Mutations in a minibinder against a bacterial PadR domain

The starting design was a helical minibinder of 74 residues that lay against its target, a bacterial transcription regulator PadR N-terminal domain-containing protein, mainly through its second and third helices. All structures and outcomes described here were computed, and none was measured by experiment.

Target sequence: MEHQELLSGFIRPHVLHHAAEGNLYGNWMIEELAHHGYRISPGTLYPMLHAMERKGYLTSRVERAGRSQRRIYRATPYGMEALTMAREKIRELFHEVAPEDRGA

Starting design: MSVEELIRRLRRLVEEARRNPPGRPEALREFREVLREALRVLAEAKPSMEESAYWFPALQLYSLYEEAKELARQ

This is the structural model for those sequences.
């Protein structure tokens, strides 16, 4: 299985990373990305989350909070495997560009 | 210099390279040097970082590197 579109930018891997921690919902993700200087509209983010769920990286459920509802996303086992592979690819980048010369 | 400062500098170098074809080779050479430094700083900080704190700047560097590679092919 290929995860190349997961690495085509930083947003999807970052979403998956937080979904692995189990506390991801869309409003929070928009604010989190904004804290890092990346603006993404709800009209862009929510279709992305839906596509990630459809592809099996995420699962979601609706949680009731009094009079309102919110959707919470979590990484699936497939998503966790993809995140591990993404980290390996980035680690390979570090070795290619700035080889480790401090031992171990 | 912090990884965040190095990332901002890398982003500006990519923008310069994109908008200035005659100066692109020099901008990309500087990009490569700054990228190497950013990766070293991040790697040195990694043992004392939470995984999420390492992951975000690592992804930013990866994305910038891919942009630079695309520009180098033009």
């Amino acid at each position: 299985m290929e995860h190349q579109e997961l690495l085509s930018g930083f947003i999807r891997p970052h979403v998956l990373h937080h979904a692995a921690e189990g506390n991801l919902y869309g409003n929070w993700m928009i604010e989190e990305l904004a804290h890092h200087g990346y603006r993404i509209s709800p009209g862009t983010l929510y279709p992305m989350l839906h596509a990630m769920e459809r592809k099996g990286y995420l699962t979601s459920r609706v949680e009731r909070a009094g009079r309102s509802q919110r959707r919470i996303y979590r990484a699936t086992p497939y998503g966790m495997e993809a995140l591990t592979m993404a980290r390996e690819k980035i680690r390979e980048l570090f070795h290619e560009v700035a080889p480790e010369d401090r031992g171990a | 210099m912090s990884v965040e400062e190095l990332i901002r500098r890398l982003r500006r170098l990519v923008e310069e390279a994109r908008r200035n074809p005659p100066g692109r080779p020099e901008a990309l050479r500087e990009f490569r040097e700054v990228l190497r430094e950013a990766l070293r700083v991040l790697a040195e900080a990694k043992p004392s970082m939470e995984e999420s704190a390492y992951w975000f700047p690592a992804l930013q560097l990866y994305s910038l590197y891919e942009e630079a590679k695309e520009l180098a092919r033009q």

On the binder's third helix, Trp55, Phe56 and Leu59 covered a patch that included target Phe10, Pro13, His14, His17 and Ile90. Binder Leu35, Leu39, Tyr54, Tyr62 and Tyr65 followed the target's hydrophobic surface from Ile90 to Ala98. Binder Arg11 hydrogen-bonded to target Tyr38, and binder Arg36 to the backbone of target Val97. Each step mutated the best binder so far, called the parent sequence, and was compared with it.

Step 1 changed Leu39 to Tyr in the second helix, where the leucine rested against target Phe94, Val97 and Ala98. The variant was predicted to perform about on par with the parent sequence, which was retained. Tyrosine kept the same partners, although the binder lost its Arg36 hydrogen bond and the contact from its Phe56 to target Tyr38. The site apparently had room for a ring without rewarding it.

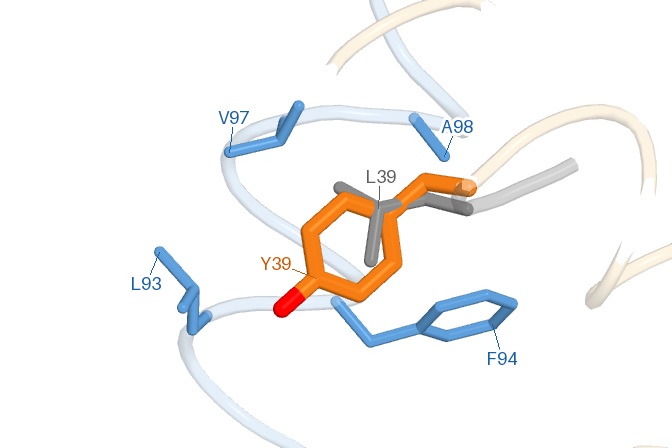
Leu39 to Tyr, with the old side chain in gray, the new one in orange, and target Leu93, Phe94, Val97 and Ala98 in blue. Throughout, dashed lines are the polar contacts of just the one model drawn; some don't hold up in repeat predictions, and the text doesn't count them.

Step 2 changed the same Leu39 to Lys, beside target Phe94 and Val97. This mutation was expected to weaken binding and was dropped. The variant could not be placed reliably on the target. Since tyrosine had been tolerated, the likely problem was a charge against a nonpolar surface.

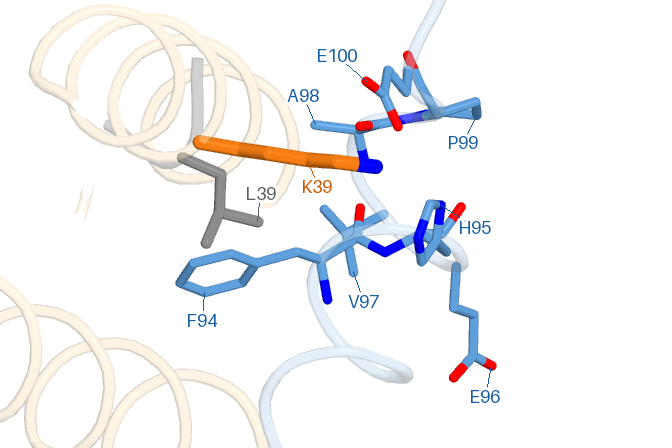
Leu39 to Lys, overlaid on the earlier pose near target Phe94, Val97 and Ala98.

Step 3 changed Glu51 to Asn in the loop before the third helix, where the glutamate touched target His17. The mutation weakened predicted binding and was not kept. No dependable pose emerged, though the shorter, neutral side chain may have been a poorer partner for the histidine.

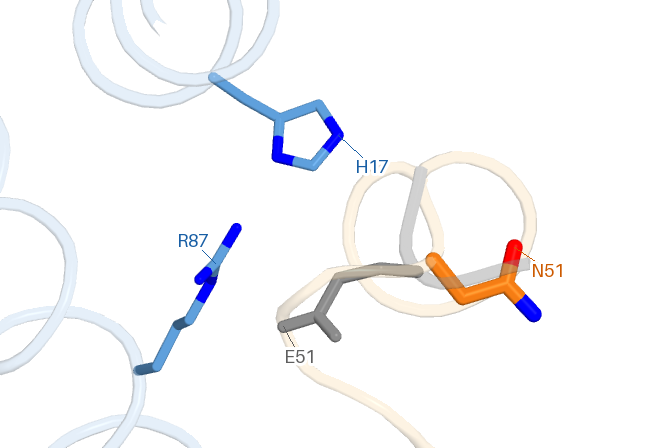
Glu51 to Asn, overlaid on the earlier pose beside target His17 and Arg87.

Step 4 combined Trp55 to Ser with Leu59 to Trp. Both original residues touched target Pro13 and Ile90, with the tryptophan also reaching His17, Leu83 and Arg87, and the leucine Phe10 and His14. The pair yielded a binder modelled to grip less firmly, so the parent sequence stood. Its placement was uncertain. Removing one large ring could have left a gap and adding another could have caused crowding, but the effects were not separable.

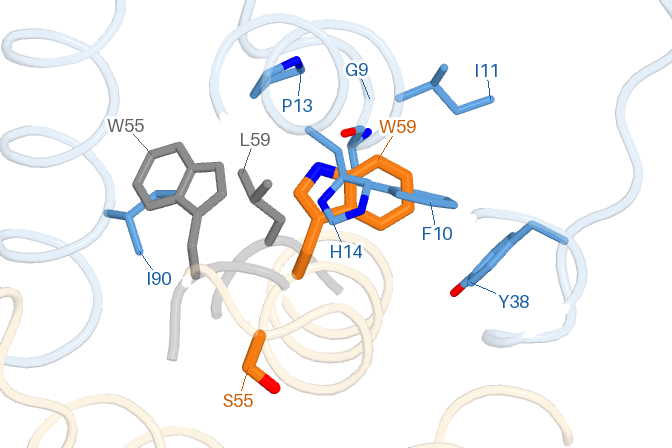
Trp55 to Ser and Leu59 to Trp, overlaid on the earlier pose near target Phe10, Pro13, His14 and Ile90.

Step 5 changed Leu42 to Lys at a second-helix position that only grazed target Phe94. Predicted affinity went down, and leucine stayed. There was no reliable pose to interpret, but a charge may have been unwelcome even at the rim of this hydrophobic patch.

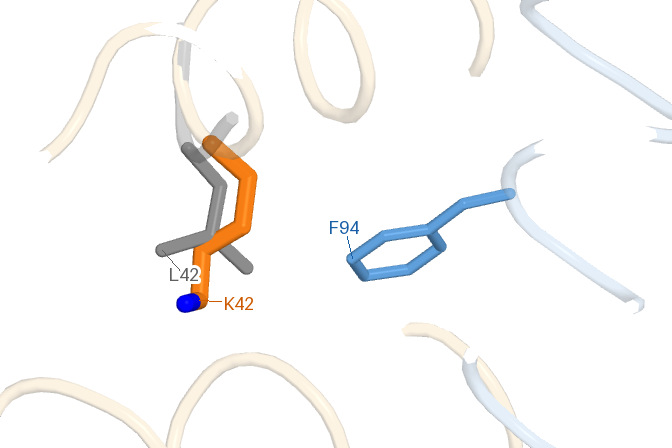
Leu42 to Lys, overlaid on the earlier pose beside target Phe94.

Step 6 changed Trp55 to Asn, replacing the ring that lay among target Pro13, His17, Leu83, Arg87 and Ile90. The variant was predicted to perform worse than the parent sequence and was set aside. Its contacts could not be assigned with confidence. A small amide probably could not cover the surface that the ring had buried.

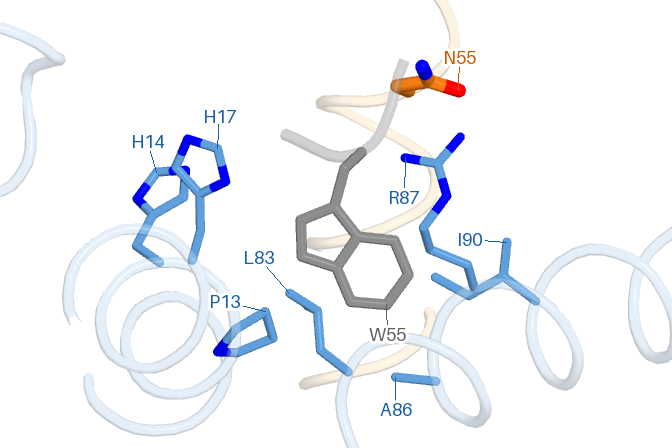
Trp55 to Asn among target Pro13, His17, Leu83, Arg87 and Ile90.

Step 7 changed Trp55 to Glu in that same pocket. The mutation was expected to weaken binding and was discarded. Again the pose was unresolved. Any attraction to target Arg87 seemed insufficient to repay the loss of a large hydrophobic side chain.

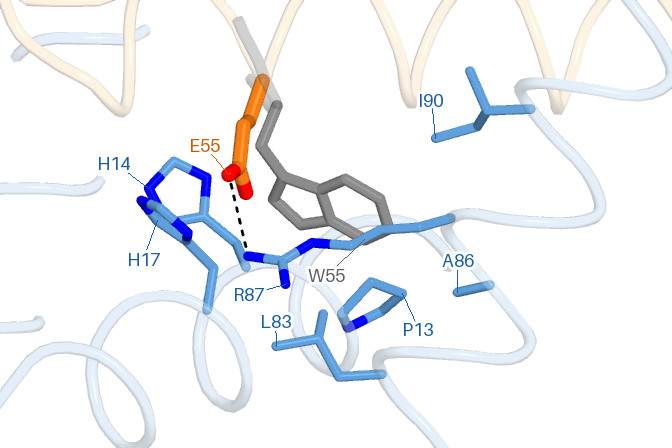
Trp55 to Glu among target Pro13, His17, Leu83, Arg87 and Ile90.

Step 8 changed Glu50 to Arg at a loop position with no consistent target contact. The mutation greatly improved predicted binding and entered the parent sequence. The arginine only brushed target His17, Glu21 and Arg87, while binder Phe56 lost contact with target Tyr38. These contacts did not explain so large a gain. Reversing the charge near target Glu21 may have helped, although the positive Arg87 was also close.

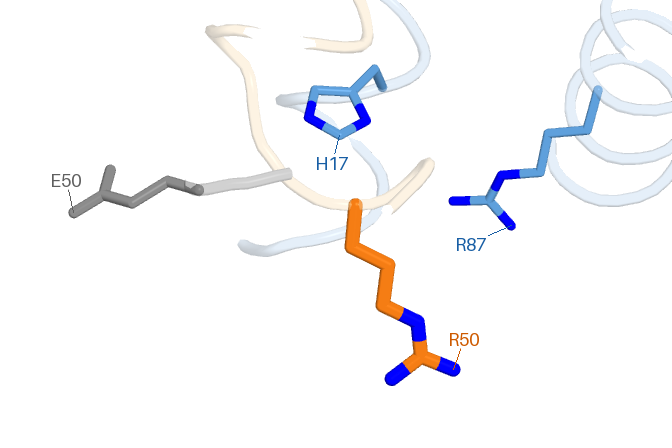
Glu50 to Arg near target His17 and Arg87, with the earlier binder overlaid on the new pose.

Step 9 changed Leu61 to Trp in the third helix, where the leucine made slight contact with target Leu93. This yielded a binder predicted to grip far less firmly than the parent sequence, and it was dropped. No trustworthy pose was obtained. The bulky ring may have disturbed packing among the binder's own helices.

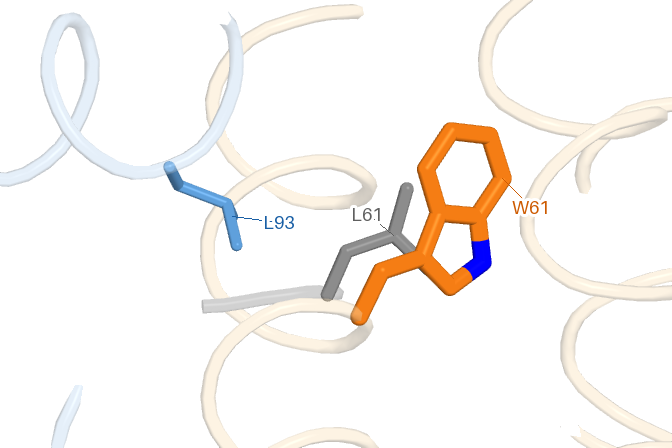
Leu61 to Trp beside target Leu93.

Step 10 changed Leu61 to Met, at the same glancing contact with target Leu93. Predicted affinity fell sharply, and leucine was retained. Methionine also just reached Leu93, while target Ile90 gained a contact with binder Leu59 and lost one with binder Met49. These small shifts offered little explanation. Taken with the tryptophan result, the loss suggested that leucine's branched shape helped support the binder's fold.

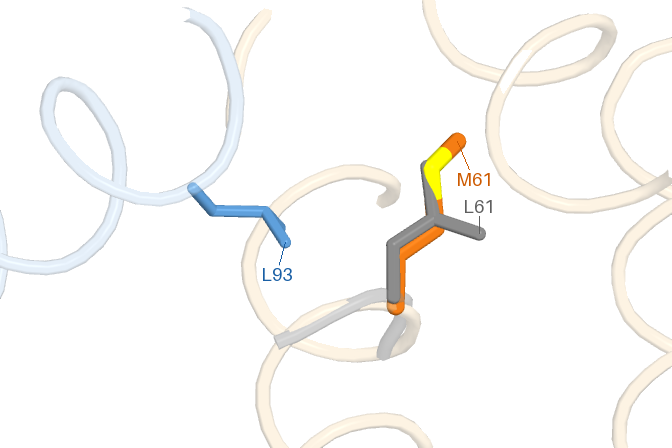
Leu61 to Met beside target Leu93.

Step 11 changed Arg32 to Trp in the second helix, where the arginine hydrogen-bonded to the backbone of target Glu96. The variant was computed to perform far worse than the parent sequence and was not kept. Tryptophan found no lasting target contact, and binder Ala58 lost touch with target Ile90. Binder Arg36, Trp55 and Phe56 gained contacts with target Val97, Pro13 and Tyr38, respectively. These apparently could not offset losing a hydrogen bond and a positive charge near an acidic residue.

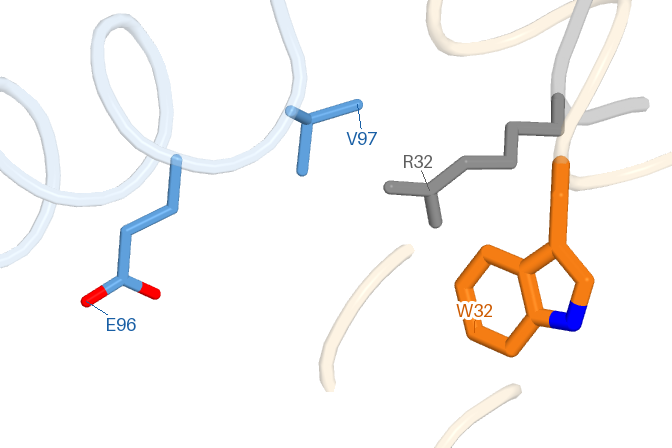
Arg32 to Trp near target Glu96 and Val97.

Step 12 changed Trp55 to Phe, at a point when the tryptophan touched target His14, His17, Leu83, Ala86 and Arg87. The mutation was expected to improve binding and was carried forward. Phenylalanine sat against target His17, Leu83 and Ile90. Binder Phe56 regained target Tyr38, and target Ile90 exchanged a contact with binder Tyr62 for one with binder Leu59. Unlike the polar replacements, the smaller ring preserved hydrophobic packing, and it may have let its neighbours settle closer.

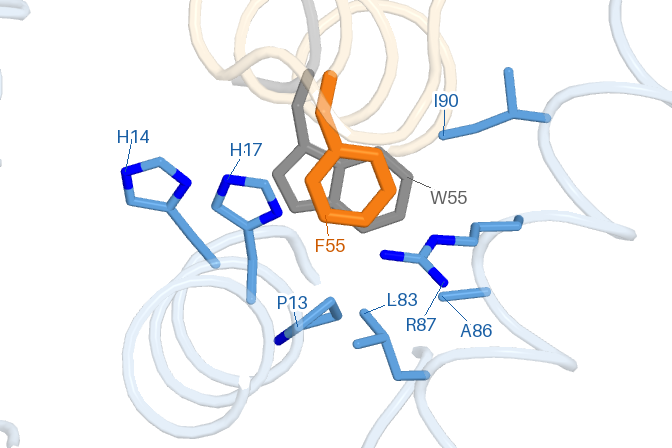
Trp55 to Phe among target Pro13, His17, Leu83, Arg87 and Ile90.

Step 13 changed Ala58 to Leu in the third helix, where the alanine's methyl group met target Ile90. The mutation greatly weakened predicted binding, so alanine stayed. The variant had no well-defined position on the target. The helix probably approached Ile90 too closely to admit the larger side chain.

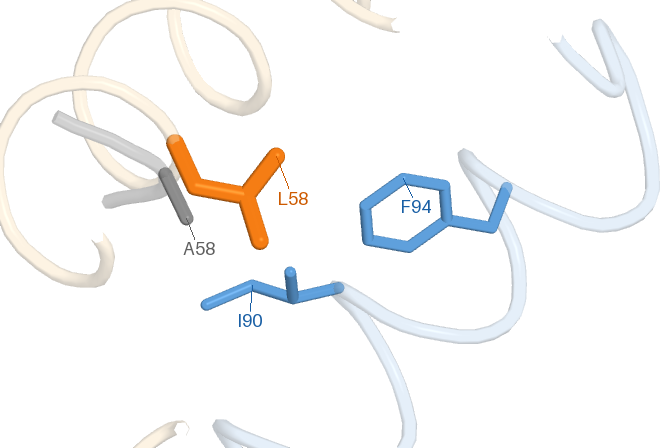
Ala58 to Leu beside target Ile90 and Phe94.

Step 14 combined Leu6 to Tyr with Leu59 to Met. Leu6, in the first helix, had no regular target contact, whereas Leu59 touched target Phe10, Pro13, His14 and Ile90. The pair yielded a binder predicted to grip more firmly, and it became the parent sequence. Tyr6 likewise made no steady contact. Met59 kept all those partners except His14, and binder Phe55 gained target Pro13. Flexible methionine may have fitted the patch better, but neither mutation was tested alone.

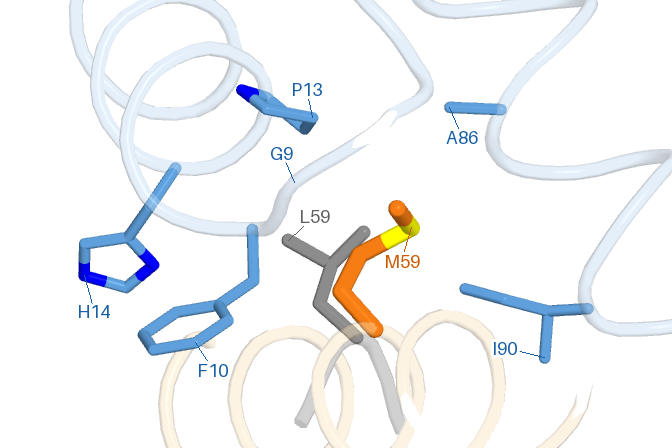
Leu59 to Met among target Phe10, Pro13, His14 and Ile90.

Step 15 combined Phe55 to Trp with Met59 to Leu. Both outgoing residues touched target Pro13 and Ile90, with the phenylalanine also meeting His17 and Leu83, and the methionine Phe10. Predicted affinity dropped steeply, and the parent sequence was retained. Trp55 gave up target Pro13 and added Ala86 and Arg87, while Leu59 traded target Ile90 for His14. Target His17 hydrogen-bonded to the backbone of binder Arg50 instead of to binder Ser52, target Phe94 met binder Leu42 instead of Ala43, and binder Tyr62 regained target Ile90. The restored starting residues seemed to seat the binder less favorably, and keeping Tyr6 did not compensate.

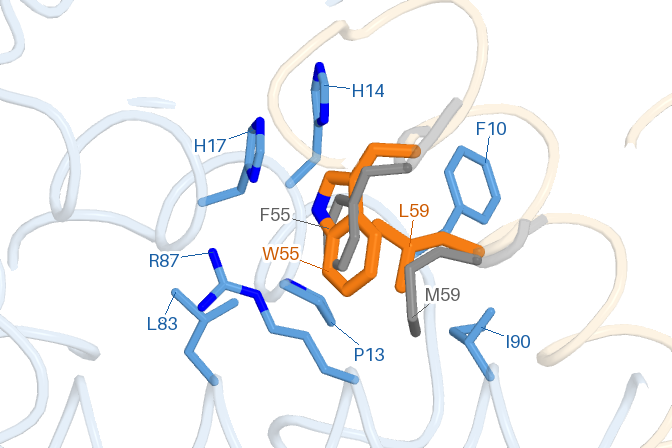
Phe55 to Trp and Met59 to Leu among target Phe10, Pro13, His17, Leu83 and Ile90.

Step 16 combined Ala58 to Tyr with Tyr62 to Asp, at third-helix positions that touched target Ile90 and Lys89, respectively. The variant was predicted to perform far worse than the parent sequence and was discarded. It could not be positioned reliably. Crowding at position 58 would agree with the earlier leucine result, but losing the ring at position 62 may also have contributed.

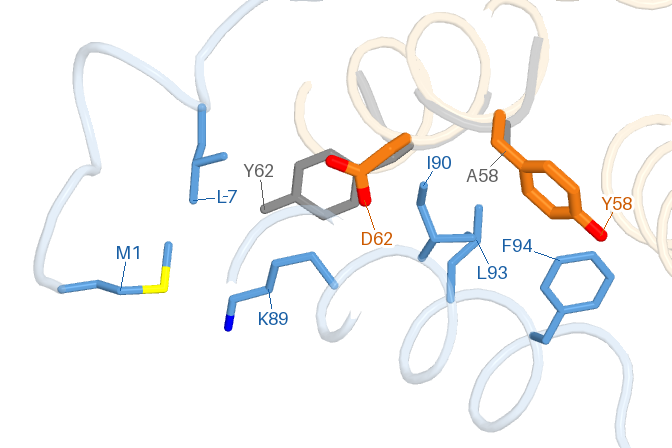
Ala58 to Tyr and Tyr62 to Asp, overlaid on the earlier pose near target Lys89, Ile90, Leu93 and Phe94.

The best design came from step 14 and carried Leu6 to Tyr, Glu50 to Arg, Trp55 to Phe and Leu59 to Met. Its predicted binding was far better than that of the starting design, and its interface was modelled with confidence.

Final design: MSVEEYIRRLRRLVEEARRNPPGRPEALREFREVLREALRVLAEAKPSMRESAYFFPAMQLYSLYEEAKELARQ

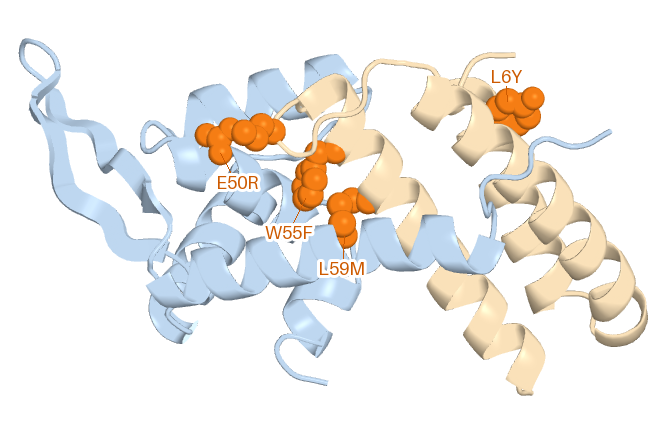
The final complex, with the target in pale blue, the binder in pale orange and the side chains that differ from the start as orange spheres.

Overall, the predictions favored a hydrophobic third-helix face with closely matched side-chain sizes. Binder position 55 suited phenylalanine against target Pro13, His17, Leu83 and Ile90, and position 58 suited a small alanine against Ile90. Methionine at 59, favored together with Tyr6, covered target Phe10, Pro13 and Ile90, while binder Phe56 lay against target Phe10, His14 and Tyr38. On the second helix, position 39 accepted leucine or tyrosine against target Phe94 and Val97.

Around this core, the predictions favored arginine at binder positions 32 and 50, glutamate at 51 and leucine at 61. The final model also had polar links that were never mutated, including binder Ser52 to target His17 and His18, binder Gln60 to target Tyr38, and binder Tyr65 and Lys69 to target Glu96. The changes to avoid, by prediction, were lysine at binder positions 39 or 42, small polar or acidic residues at 55, added bulk at 58, methionine or tryptophan at 61, and tryptophan in place of the hydrogen-bonding Arg32.